Side-chain replacements in a minibinder against a NUDIX protein

The target is a NUDIX domain-containing protein from Bullifex: MKALYKYITEGYSGAGIIITYKDEVLFQLRKHPLSWAFIGGGYDKAKDNSFLDTAIRELYEESGIKINKEEIDKNPIHSLGFGKYKWILFHISLTNRPTINGDKEYSDEYIKYKWVKINNYRQELNNREKKHYPLYFFVSYQMKELKRRITFS

The starting minibinder has 70 residues: MEKAMDILFGSDKISASELLKKVTKLIRKEKKKGSDFKELVILIESLQDQKPEDKERQKALKKLLKEVRS

Modelled complex:
Amino acid sequence: MKALYKYITEGYSGAGIIITYKDEVLFQLRKHPLSWAFIGGGYDKAKDNSFLDTAIRELYEESGIKINKEEIDKNPIHSLGFGKYKWILFHISLTNRPTINGDKEYSDEYIKYKWVKINNYRQELNNREKKHYPLYFFVSYQMKELKRRITFS
Amino acid sequence: MEKAMDILFGSDKISASELLKKVTKLIRKEKKKGSDFKELVILIESLQDQKPEDKERQKALKKLLKEVRS
Repeated sequence: MKALYKYITEGYSGAGIIITYKDEVLFQLRKHPLSWAFIGGGYDKAKDNSFLDTAIRELYEESGIKINKEEIDKNPIHSLGFGKYKWILFHISLTNRPTINGDKEYSDEYIKYKWVKINNYRQELNNREKKHYPLYFFVSYQMKELKRRITFS
Repeated sequence: MEKAMDILFGSDKISASELLKKVTKLIRKEKKKGSDFKELVILIESLQDQKPEDKERQKALKKLLKEVRS
């Protein structure tokens, strides 16, 4: 039972972040499992004082994007918790399209990044791809919550 | 609730009829306890996106949602 949540949260607990720019959202094609997901990773007790720290650190490590805590909506898109396992997904809307410069050490975890229209992401993600890659767990729900937040904010 | 979530996370490894049978039983047990179904519903809906072409699996997942909401 405990091992099952491992597939959702690297190292049992972790955090990620949805990056938006205008009407677009950034996806990552992950290797394990091979699927479209958001940037994120496991909580690191040595480096992180909060799950927000985890999201910021993983974002920088995987994409080179630097953001401050003050820029992030502290009300997460999705908080999954069961026992000691937690996965928290944040959101930030950027004012400028960022340059993506991932750390080469982390290149073994993902294949590529893709910007897609928030309102057409299902159709755009696999456009011009070699095959139809599935969405990672909860992505569909998380995109519904993102759309709601953008519409009413 | 944990057992139902575990079966759903591994649902690609069992038949649609086995998935439906096992998880329906667990949903009914959890209803008697008055459990919160928010996370289970979210997971079921997420799974509907992973193999949209699998009609038997989609039918089973829809029936599970109906069972939660009944």

Nothing here is measured in a laboratory; structures and outcomes alike are computed predictions.

Consider the binder replacements M5F+I42Y+D49E, which improve predicted binding. The starting design has no reliable placement on the target. Now F5, in helix 1, lies against target L80, F82 and Y85. In helix 3, Y42 meets target F138 and Y141, while E49 forms a salt bridge with target R122 and a hydrogen bond with S140. Aromatic rings plausibly suit these nonpolar patches, and glutamate reaches farther than aspartate, but no replacement can be credited alone. This design becomes the baseline.

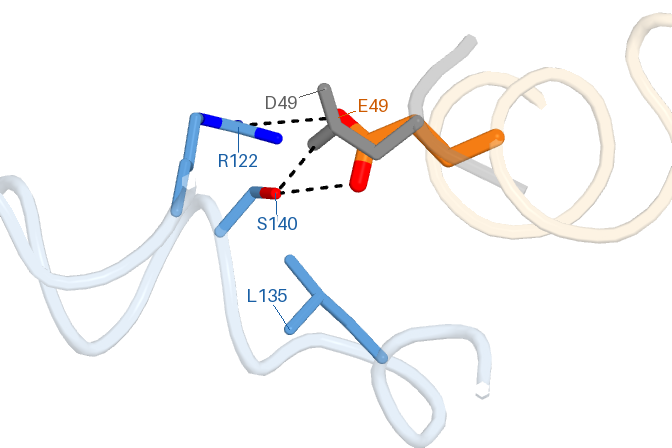
D49E with target R122, L135 and S140; the old side chain is gray, the new one orange and target residues blue. Each close-up shows one of several predicted models, with close polar atoms joined by dashes; only those that persist from model to model count as bonds in the text.

The E2K variant is assessed next, and its predicted binding is far weaker than the baseline's. E2 rests against target K84 and Y85, whereas the variant cannot be placed reliably. In this arrangement, a positive charge beside target K84 may be unwelcome.

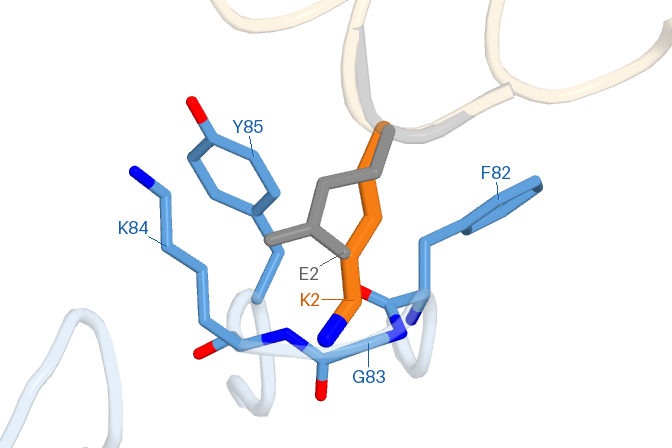
E2K laid onto the baseline pose, with target F82, G83, K84 and Y85.

S46R leaves the binder's modelled hold much looser. S46 sits against target F137 and hydrogen-bonds to the backbone of target F138. Arginine is probably too bulky for so close an approach, and no clear binding mode remains.

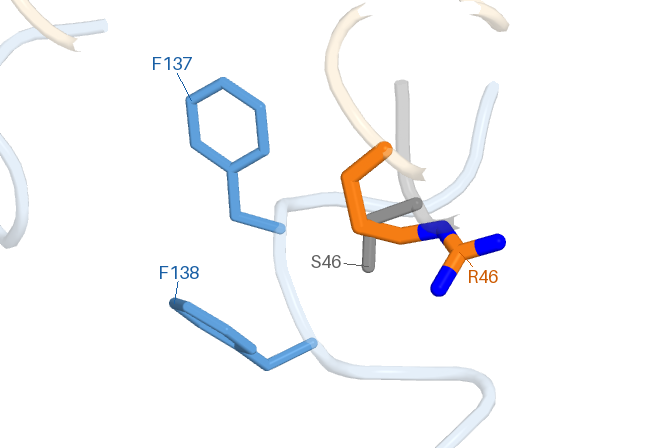
S46R with target F137 and F138.

D6L+S46V+Q50Y appears to impair predicted binding severely. Leucine cannot reproduce the salt bridge from D6 to target K84 or its hydrogen bond to target Y85. Valine lacks the hydroxyl of S46, and tyrosine adds bulk where Q50 meets target P134 and F137. Any of these could explain why the complex becomes uncertain.

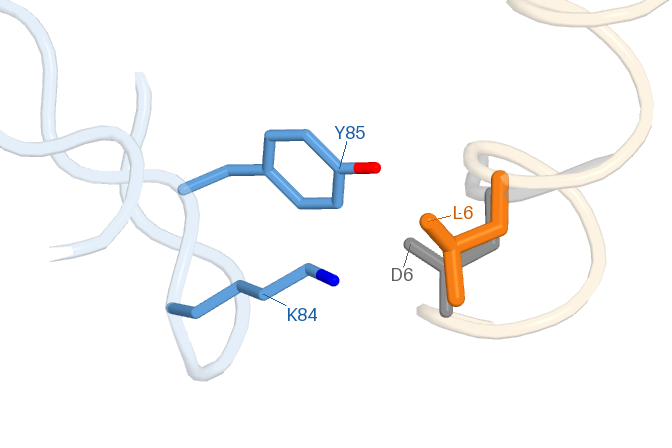
D6L laid onto the baseline pose, with target K84 and Y85.

In the modelled complex, the E39V variant binds less favorably than the baseline. E39 hydrogen-bonds to target H78 and leans on target L80. Valine is short and cannot make that bond, which may be why the binder finds no dependable position.

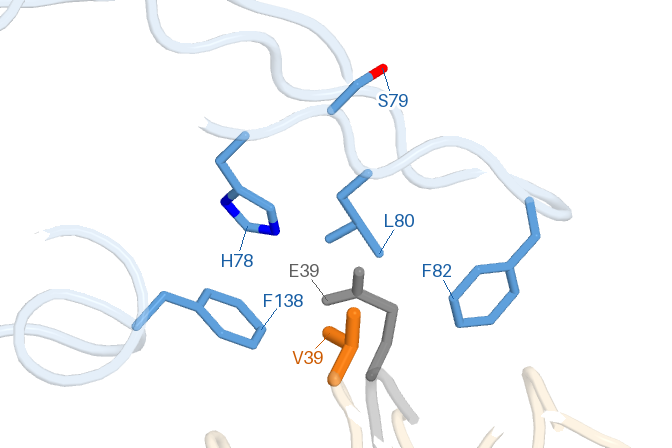
E39V with target H78, L80 and nearby residues.

The sequence containing E2K+E39V+Y42G is predicted to bind far more loosely. It combines two replacements that each cost binding alone with removal of the ring that meets target F138 and Y141. No convincing complex emerges, and glycine's share of the loss cannot be separated.

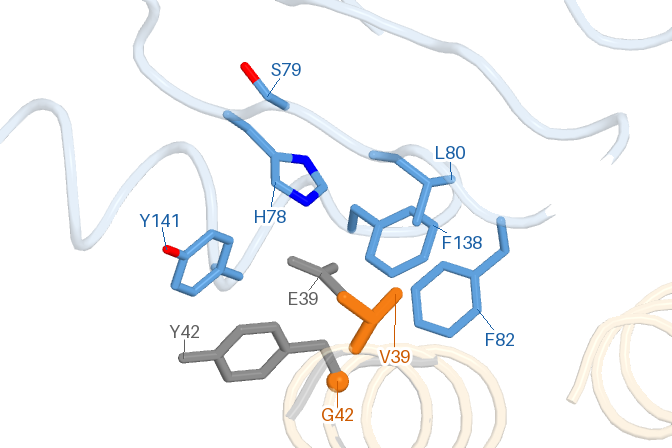
E39V+Y42G laid onto the baseline pose, with target H78, L80, F138 and Y141.

Consider E2Q, which worsens predicted binding. Glutamine keeps the size of E2 but drops its charge, and the binder's placement becomes doubtful. This suggests that attraction to target K84 helps the present baseline, although no salt bridge from E2 is seen.

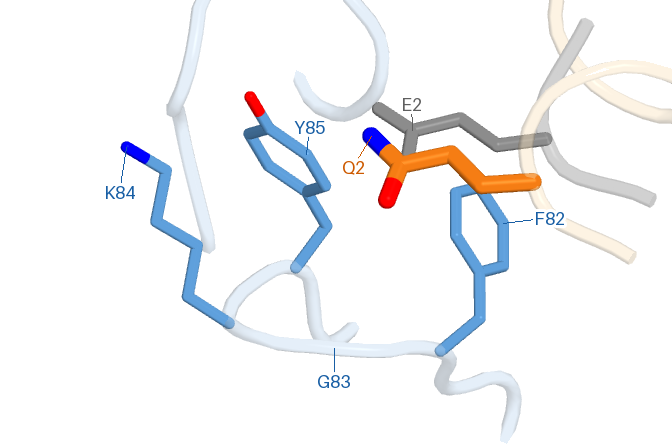
E2Q with target F82, G83, K84 and Y85.

For the F9K+E39A+E49D variant, computed binding is far weaker than the baseline's. Lysine puts a charge where F9 touches target Y85 and F137, alanine gives up the hydrogen bond to target H78, and aspartate shortens the reach toward target R122 and S140. Without a trustworthy structure, all three remain possible causes.

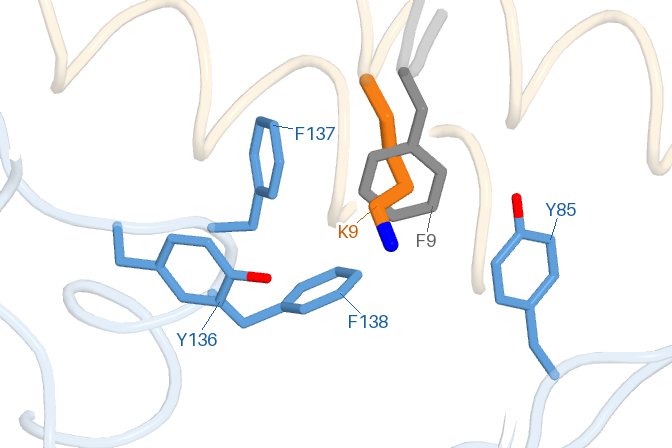
F9K with target Y85, Y136, F137 and F138.

E2F+D6S+L47M leaves the predicted grip much looser. Both acidic side chains near target K84 disappear, and a more flexible chain replaces L47 against target F137. The lost charge is a plausible cause, but the variant has no well-defined interface to inspect.

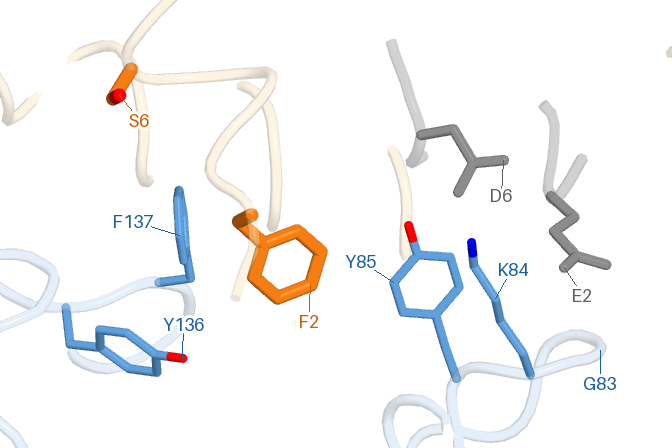
E2F+D6S laid onto the baseline pose, with target K84, Y85 and nearby residues.

D6G appears to impair binding in the model. Glycine removes the bonds from D6 to target K84 and Y85 and may also loosen helix 1. Either effect could account for the binder's uncertain placement.

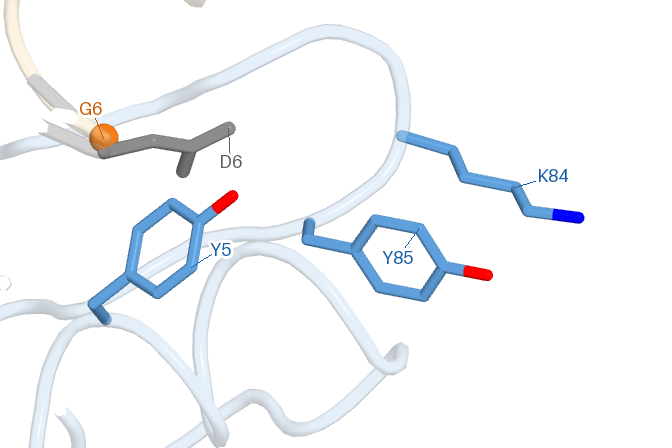
D6G with target Y5, K84 and Y85.

In the computed complex, the K38T variant binds more favorably than the baseline. Neither lysine nor threonine at this helix 3 position touches the target consistently, so the contacts do not explain the gain. K38T is carried forward.

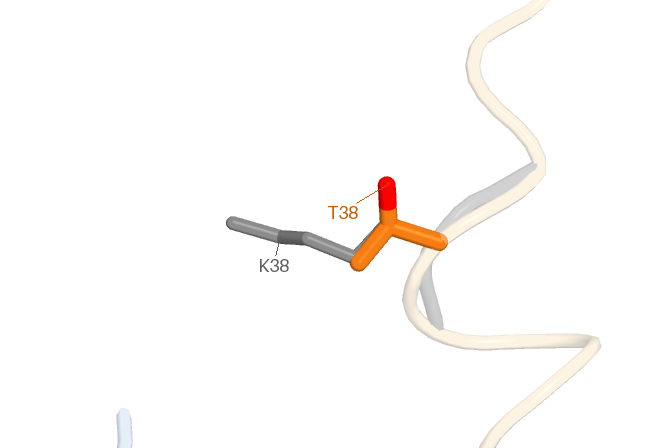
K38T, with no target residue close enough to be drawn.

The sequence containing L47I is predicted to bind far more tightly, and it becomes the baseline. Both isomers rest on target F137. Isoleucine branches nearer the backbone and may fit the ring better, though the unchanged contact does not account for so large an effect.

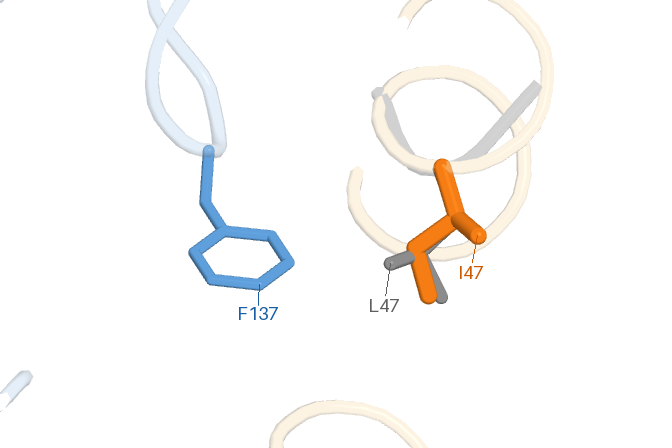
L47I with target F137.

Consider Y42A, which greatly worsens predicted binding. Alanine still touches target F138 and Y141, but a methyl group covers much less of their rings than tyrosine does. The extent of the contact therefore seems to matter here.

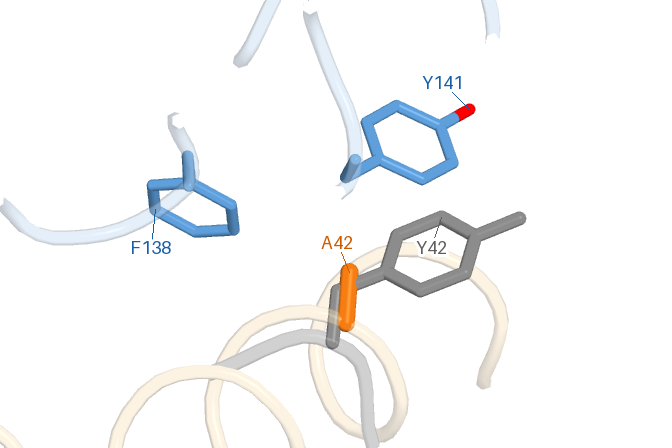
Y42A with target F138 and Y141.

When E2W is assessed, its expected binding is far weaker than the baseline's. E2 now lies against target G83 and K84. Tryptophan removes the charge and adds a large ring that may fit poorly there, and the model no longer settles on a position for the binder.

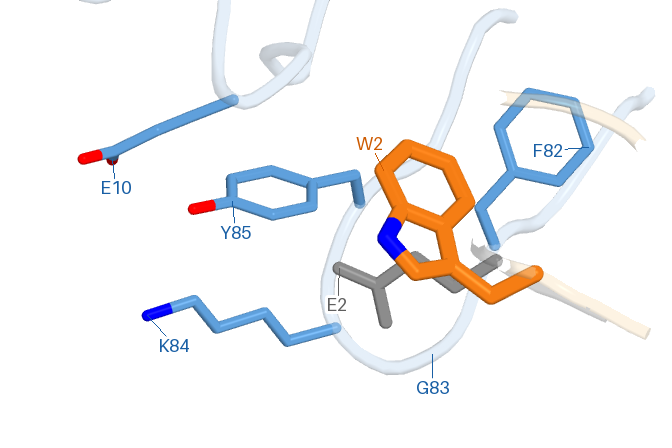
E2W with target G83, K84 and nearby residues.

E2K+G10N+E39Q leaves the modelled hold tighter, and all three replacements are kept. Q39 preserves the hydrogen bond to target H78 and the contact with target L80, suggesting that no charge is needed there, while N10 only grazes target K6. Helix 1 changes partners: K2 meets target T9 and F82, D6 trades target K84 and Y85 for a hydrogen bond to T9, F5 leaves target Y85, and F9 gains target K6. This shift away from target K84 may explain why lysine, harmful alone on an earlier baseline, is now accommodated. Which replacement drives the gain is unresolved.

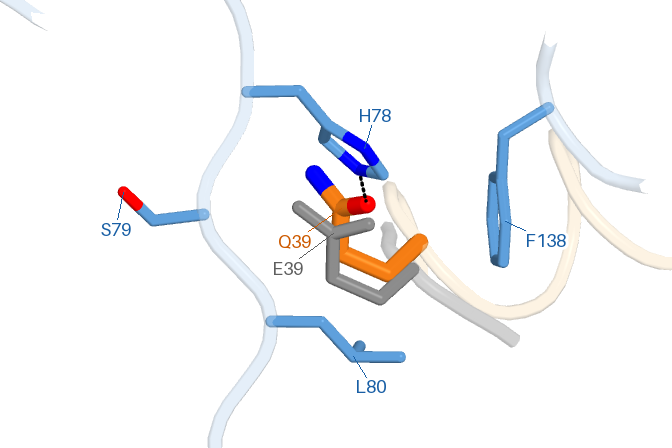
E39Q with target H78, S79, L80 and F138.

Q50V appears to impair predicted binding sharply. Q50 lies along target P134 and F137 and hydrogen-bonds to the backbone of target L135. Valine keeps only the P134 contact, presumably because it lacks both the reach and the amide.

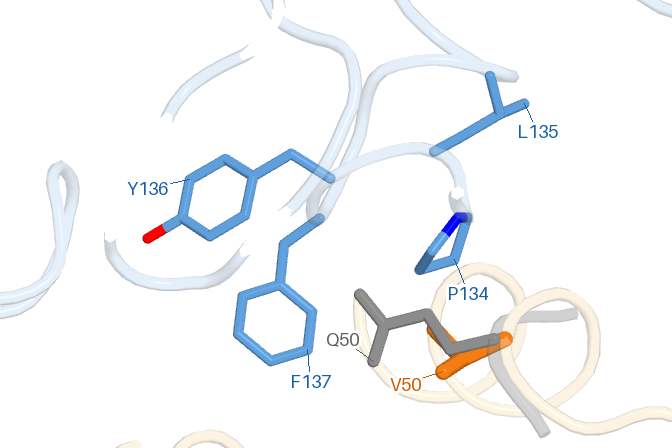
Q50V with target P134, L135, Y136 and F137.

The best design carries E2K+M5F+G10N+K38T+E39Q+I42Y+L47I+D49E. Its interface is modelled with confidence, and it is predicted to bind far better than the start.

Its sequence is: MKKAFDILFNSDKISASELLKKVTKLIRKEKKKGSDFTQLVYLIESIQEQKPEDKERQKALKKLLKEVRS

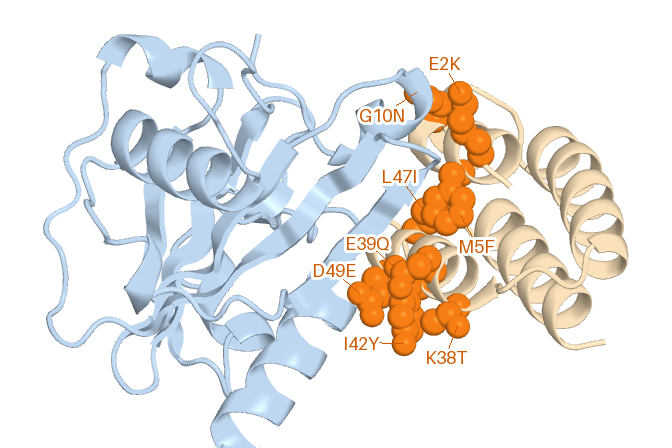
The whole final complex, with the target pale blue, the binder pale orange and side chains that differ from the start as orange spheres.

The predictions favor a binder that covers the target's aromatic surface with well-fitted, largely nonpolar side chains. Binder F9, L43 and I47 gather on target F137, with isoleucine much preferred to leucine at 47. A large ring at binder position 42 covers target F138 and Y141, and F5 covers target L80 and F82. Polar binder residues complete the interface: a small serine at 46 and a longer glutamine at 50 bond to the target backbone, glutamate at 49 pairs with target R122, glutamine or glutamate at 39 bonds to target H78, and D6 bonds to target T9.

The predictions disfavor arginine at binder position 46, valine at 39 or 50, glycine at 6 and loss of the ring at 42. Position 2 depends on context: glutamate is preferred while it faces target K84, and lysine is accepted only alongside other replacements, when helix 1 contacts target T9.